# Mutating a minibinder against a phage head-tail connector protein

The target is a phage head-tail connector protein from Bacillaceae.

Target sequence: MEVQQVKDILTIKNDKHDVYLTAVLPLFEEKIKKRANNRFLNKDGTEELPVDLQHTLAKWIEWDMNTKAGLESRRMGDVSYNYDNEMPDFVKRDIAPHRKLRFV

Starting minibinder: SKEYKKLEKEADDLFNELLKNPSAKNVKRVYDKIQEIMLKIYFVLKDPKELDEAFDRIFKGFNKGYKVYLKAKASQ

Modelled complex:
Amino acid sequence: MEVQQVKDILTIKNDKHDVYLTAVLPLFEEKIKKRANNRFLNKDGTEELPVDLQHTLAKWIEWDMNTKAGLESRRMGDVSYNYDNEMPDFVKRDIAPHRKLRFV
Amino acid sequence: SKEYKKLEKEADDLFNELLKNPSAKNVKRVYDKIQEIMLKIYFVLKDPKELDEAFDRIFKGFNKGYKVYLKAKASQ
């Protein structure tokens, strides 16, 4: 999935987030494929997320951008939040019907 | 829910069948049927945490039988 596809789904019309999107998009896509135990292979051997997971990936990126902005705002107090790259529950739920059993 | 409990029992019965007869044919049959049950569970369990826990239990149950199959194959 490409940065421009994410920008189209999220209606991002500028380049302000391009460095961030370039960095996180391949990481989040790989996490989806690994959690699903599914490479989503086309007949030609290329990997392509189904359309519902393409939208989920874009929504995950949007959530991550908003969460990081919220984390910075909350750090003004005494409370520290550990926001790692953990997959949100709505992403896990959307992956569920695509999951394949792992043999090992 | 009653529907989830039925699906959980159906999965457990399949895992027990695999433990009793851990053949390559049975591994494939149980794998395919468990994939169908996982999809049905997805439609029954709406809470993401409950769904994740249910799938983890299913993965553990299948892998227990699969490990028995691997040991039996290695002994041949």

All structures and effects on binding described here are computed predictions, and none is measured.

## The aromatic side chains of helices 2 and 3

The first mutant, Y42Q in helix 2, is predicted to be harmful. In the starting design, which is the baseline, Tyr42 lies against the target's Arg93, Ala96 and Pro97. The mutant cannot be placed reliably on the target, so its contacts are unknown. Glutamine probably lacks the broad surface needed to cover this helical patch.

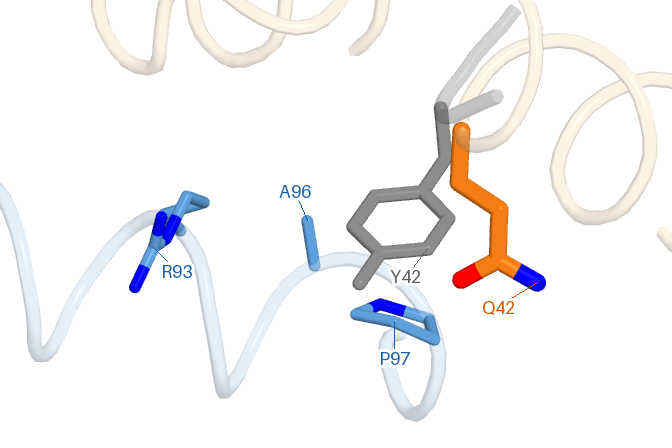
Y42Q beside the target's Arg93, Ala96 and Pro97, with the old side chain gray, the new one orange and target residues blue. Dashes in these pictures mark polar contacts in a single prediction; a bond that most other predictions lack is treated as absent in the text.

With Y31L, also in helix 2, computed binding goes down. Tyr31 hydrogen bonds to the backbone of the target's Leu101 and rests against Leu101 and Phe103. Leucine is still hydrophobic but has neither ring nor hydroxyl. Either loss could matter, and the mutant's position is too uncertain to tell.

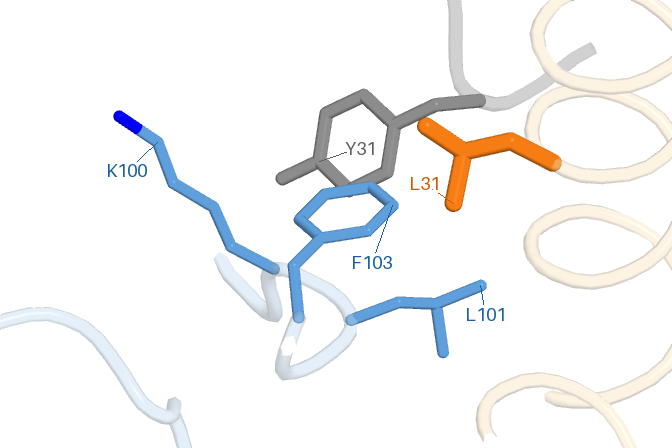
Y31L with the target's Lys100, Leu101 and Phe103.

In helix 3, F62L is predicted to be harmful. Phe62 meets the same target pair, Leu101 and Phe103. No dependable complex emerges for the mutant, which suggests that a smaller aliphatic side chain fills this space poorly.

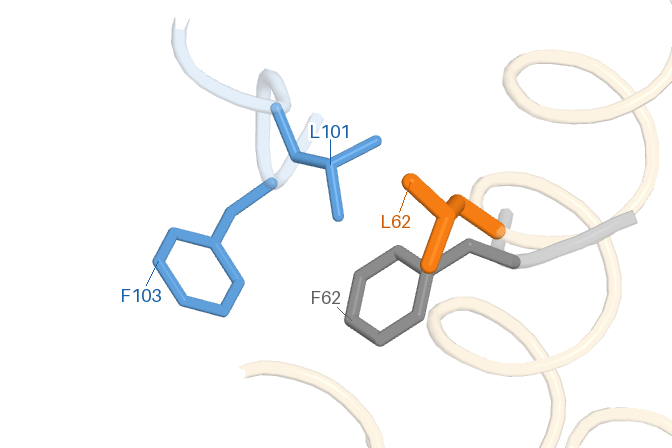
F62L, overlaid on the earlier design's pose, with the target's Leu101 and Phe103.

Combining F55H and D56R in helix 3 lowers computed binding. Phe55 lies against the target's Ala96 and Arg99, while Asp56 only grazes Arg99. Histidine is more polar than phenylalanine, and arginine brings positive charge toward a positive residue. Either could be responsible, and the mutant has no trustworthy placement.

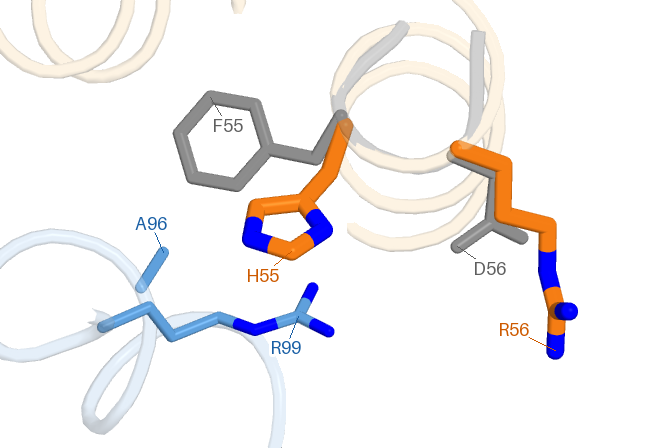
F55H and D56R, overlaid on the earlier design's pose, with the target's Ala96 and Arg99.

F55M alone is also predicted to be harmful, again leaving the binding mode uncertain. Methionine keeps the position nonpolar, so hydrophobicity alone seems insufficient. The target's Ala96 and Arg99 may need a flat, rigid ring beside them.

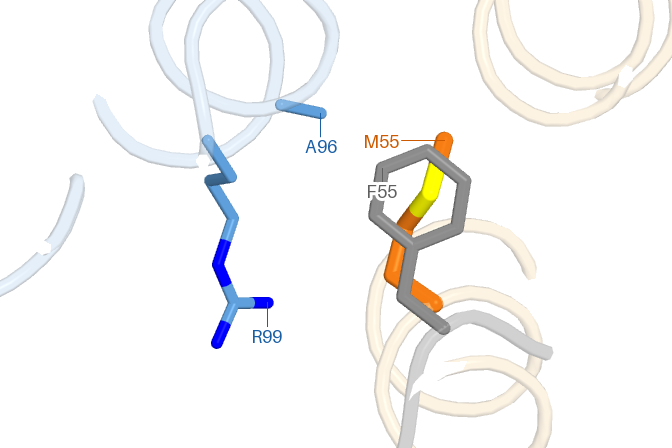
F55M with the target's Ala96 and Arg99.

## Around the target's arginines

D56E sends computed binding up. Where Asp56 hardly reaches the target's Arg99, Glu56 forms salt bridges with both Arg99 and Arg102. The charge is unchanged, so the extra methylene probably helps by bringing it within range. The binder's Tyr42 also gains a backbone hydrogen bond to the target's Arg93. This mutant becomes the baseline.

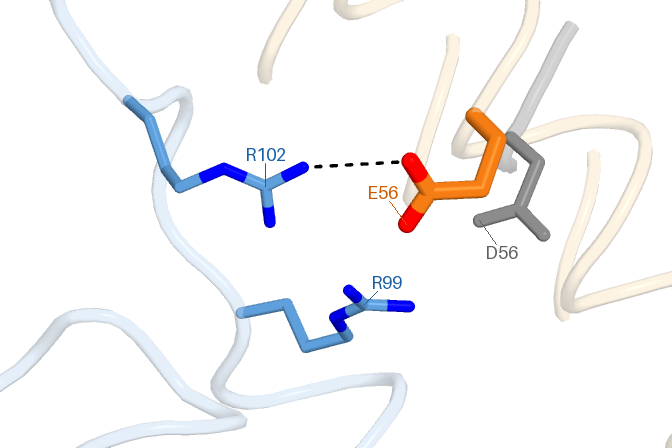
D56E with the target's Arg99 and Arg102.

K46L, in the loop between helices 2 and 3, is predicted to be harmless but no improvement. Lys46 puts a positive charge near the target's Arg93, whereas leucine only brushes that residue. The apparent repulsion may cost little because a flexible lysine can turn toward solvent. The baseline keeps Lys46.

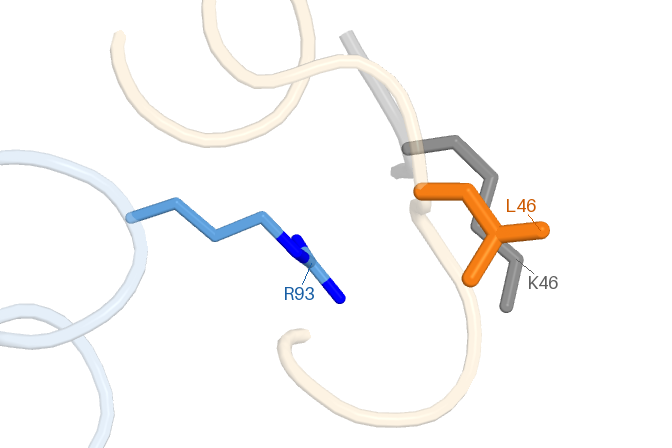
K46L with the target's Arg93.

Computed binding falls sharply when Q35E in helix 2 is paired with L70V in helix 3. Gln35 hydrogen bonds to the backbone of the target's Arg99 and Leu101 and touches Lys100, while Leu70 has only marginal contact with the target's Val104. Glutamate cannot donate hydrogen bonds as glutamine's amide does, making it the likelier cause. However, the mutations are not separated, and the mutant cannot be positioned with confidence.

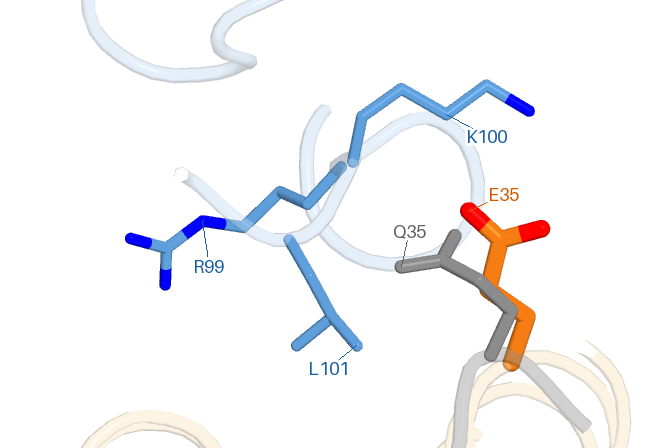
Q35E with the target's Arg99, Lys100 and Leu101.

F59E, in helix 3, is predicted to be very helpful. Phe59 lies against the target's Arg99, Leu101 and Arg102. Glu59 still touches Leu101 and Arg102, reaches Val104 and adds a salt bridge with Arg102. Elsewhere, the binder's Asn63 gains contact with the target's Phe103, and its Met38 loses contact with the target's Arg99.

Glutamate probably suits this spot because its carbon stem retains some packing while its charge complements the basic tail. The baseline now carries D56E and F59E.

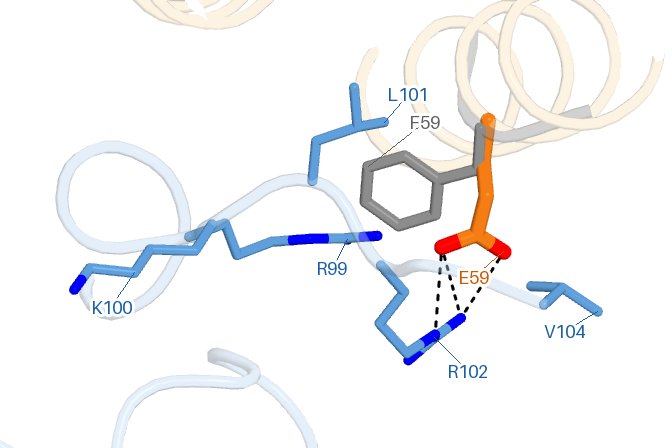
F59E with the target's Arg99, Lys100, Leu101, Arg102 and Val104.

One helical turn away, F55D is predicted to be harmful. Asp55 forms a salt bridge with the target's Arg99 but gives up the ring's contact with Ala96. The binder's Gln35 also loses its packing against the target's Leu101, and Glu59 its packing against Leu101 and Arg102. A new charge pair apparently cannot make up for the lost fit.

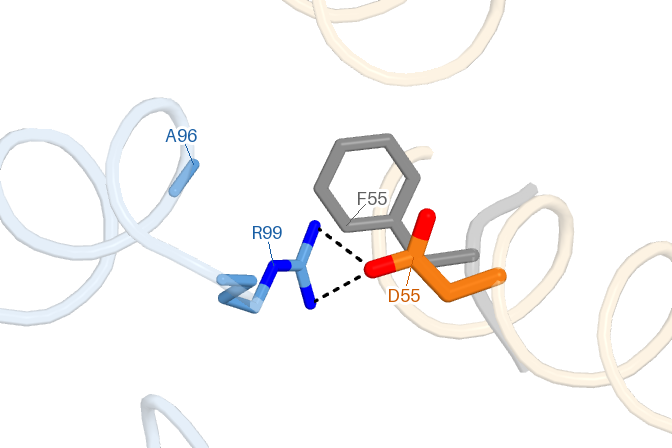
F55D with the target's Ala96 and Arg99.

## Helices 2 and 3 and the target's C-terminal tail

N26T leaves computed binding about level. Neither asparagine nor threonine makes lasting contact with the target from this early position in helix 2, which fits the result. The baseline is unchanged.

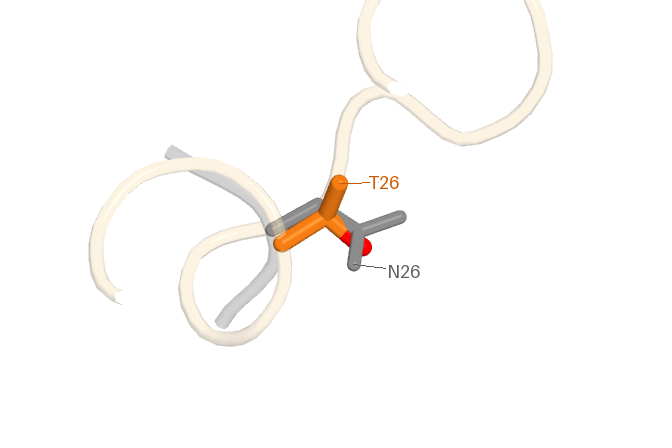
N26T, with no target residue near enough to draw.

Together, F55W and N63S in helix 3 are predicted to be very harmful. Trp55 keeps contact with the target's Arg99 but loses Ala96. Asn63 hydrogen bonds to the backbone of the target's Arg102 and Val104 and lies against Phe103 and Val104, whereas the shorter serine retains only the bond to Val104. The binder's Glu59 picks up a bond to the Arg102 backbone. Both mutated positions lose contacts, so neither can be blamed alone.

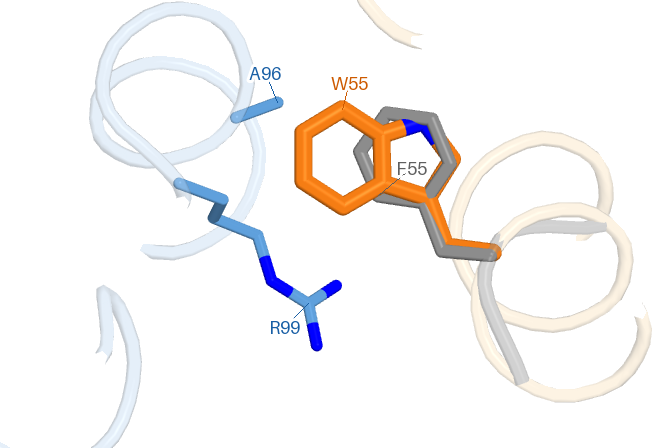
F55W with the target's Ala96 and Arg99.

The double mutant Y31W with K46E is predicted to be harmless, without a gain. Trp31 preserves tyrosine's hydrogen bond to the target's Leu101 and its contacts with Leu101 and Phe103, and adds Lys100. Glu46 removes the like charge near the target's Arg93 and keeps the backbone bond to it, while the binder's Glu59 loses some packing against the target's Arg102. An aromatic hydrogen bond donor seems acceptable at position 31, though opposing effects could cancel. Neither mutation is kept.

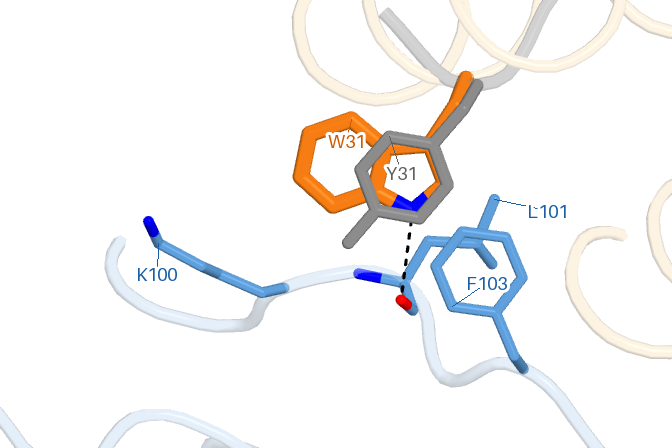
Y31W with the target's Lys100, Leu101 and Phe103.

With M38L in helix 2 and N63F in helix 3, computed binding drops steeply. Leu38 touches the target's Leu101 just as methionine does. Phe63 still meets the target's Phe103 and Val104 but loses the hydrogen bonds to the Arg102 and Val104 backbone, although the binder's Glu59 gains one to Arg102. The contacts point toward position 63, but this pair alone cannot establish that.

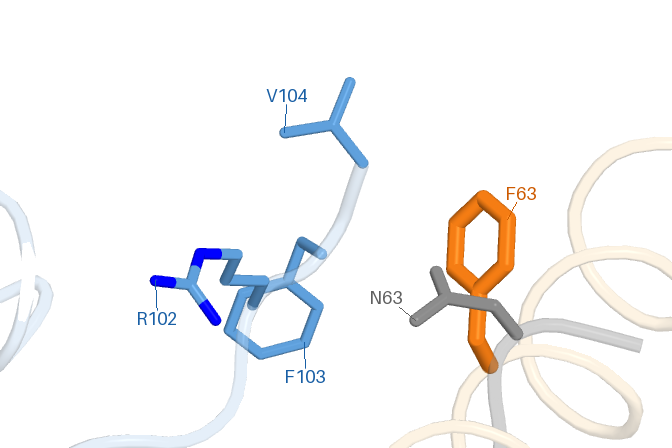
N63F with the target's Arg102, Phe103 and Val104.

## Around the binder's loop

Pairing N26T with P48T, at the start of helix 3, is predicted to be helpful. Position 26 again stays clear of the target. Pro48 touches the target's Asp89 and Arg93, while Thr48 touches Asp89 and Lys92. Since N26T alone makes no appreciable difference, P48T is the probable source of the gain. A small polar residue may suit this charged patch, though the shifted contact does not fully explain the result. Both mutations join the baseline.

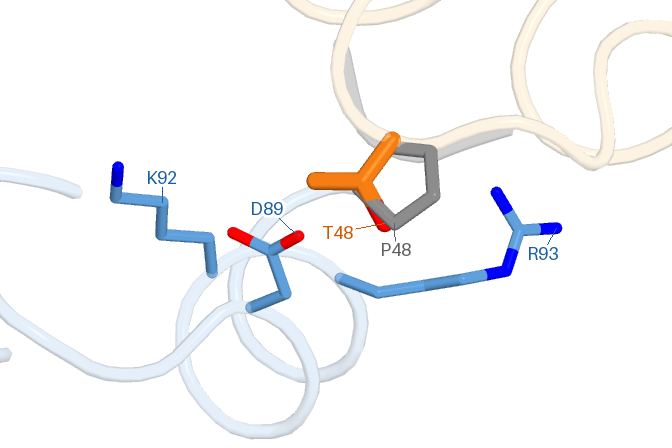
P48T with the target's Asp89, Lys92 and Arg93.

Computed binding hardly moves with L45F. Either residue at this loop position hydrogen bonds to the target's Arg93 through its backbone, so side-chain identity probably matters little. The binder's Lys46 loses its backbone bond to Arg93, and Glu59 gains a bond to the backbone of the target's Arg102. Leu45 stays.

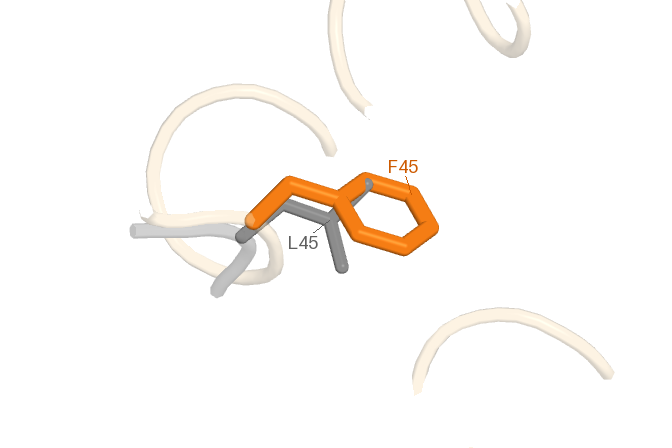
L45F, with no target residue near enough to draw.

## Around the target's Phe103

On its own, N63F is predicted to be very harmful. The ring maintains contact with the target's Phe103 and Val104 but cannot reproduce asparagine's hydrogen bonds to the Arg102 and Val104 backbone. The binder's Glu59 gains a salt bridge with the target's Arg99 but loses Val104, and Thr48 loses the target's Lys92. This mutation could account for the earlier drop alongside M38L, and it suggests that position 63 matters for its amide.

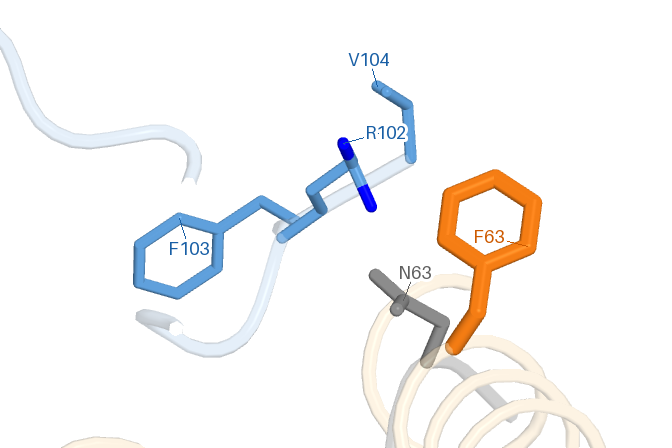
N63F with the target's Arg102, Phe103 and Val104.

Y31F with F62E takes computed binding far down. Phe31 has no hydroxyl to bond to the target's Leu101, and shifts from Leu101 and Phe103 to Phe103 and Val104. Glu62 keeps the old ring's contacts with Leu101 and Phe103, adds Arg102, and hydrogen bonds to the Arg102 and Phe103 backbone. The binder's Glu59 gains a salt bridge with the target's Arg99, but both it and Gln35 lose packing against the target's Leu101, and Lys46 loses its bond to the target's Arg93. A weaker hold on Leu101 and a charge in a hydrophobic site are both plausible causes, and this mutant cannot separate them.

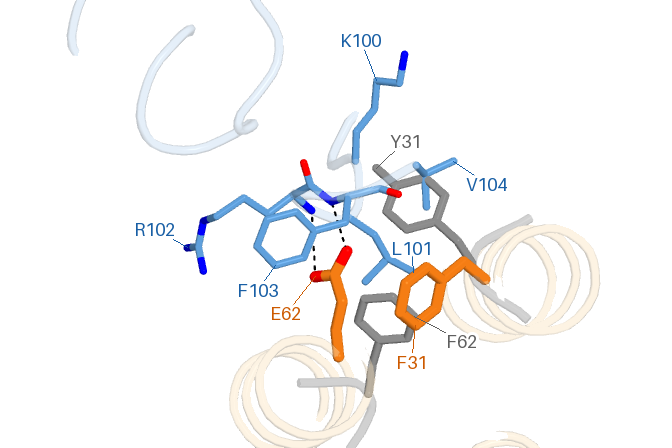
F62E and Y31F with the target's Lys100, Leu101, Arg102, Phe103 and Val104.

## The complex as a whole

The best design carries N26T, P48T, D56E and F59E. Its computed binding is far above that of the start, and its interface is predicted with confidence.

Final minibinder: SKEYKKLEKEADDLFNELLKNPSAKTVKRVYDKIQEIMLKIYFVLKDTKELDEAFERIEKGFNKGYKVYLKAKASQ

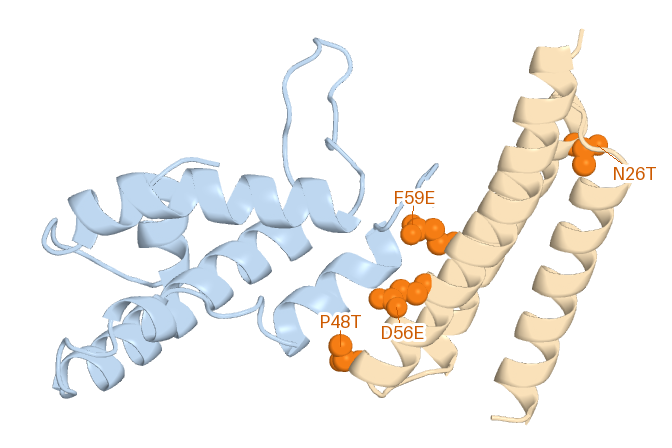
The whole final complex, with the target pale blue, the binder pale orange and side chains that differ from the start as orange spheres.

The predictions favor a binder that surrounds the target's Leu101 and Phe103 with nonpolar surface, supplied here by Tyr31, Ile34, Met38, Phe62 and Tyr66. They also favor hydrogen bonds to the backbone of the target's tail, from an aromatic donor at binder position 31 and amides at 35 and 63. Against the target's helix, the preferred binder residues are Tyr42 and Phe55, probably with threonine at 48.

Acidic residues are favored where they reach the target's arginines without displacing needed packing. The binder's Glu59 pairs with the target's Arg102, and its Asp52 with the target's Arg35 and Arg99. Glu56 helps when introduced, although its salt bridges are not among the final design's contacts.

Binder positions 26, 45 and 46 appear tolerant. The predictions argue against shrinking the rings at 31, 42, 55 and 62, trading Phe55 for a salt bridge, or replacing the amide at 63 with hydrophobic bulk.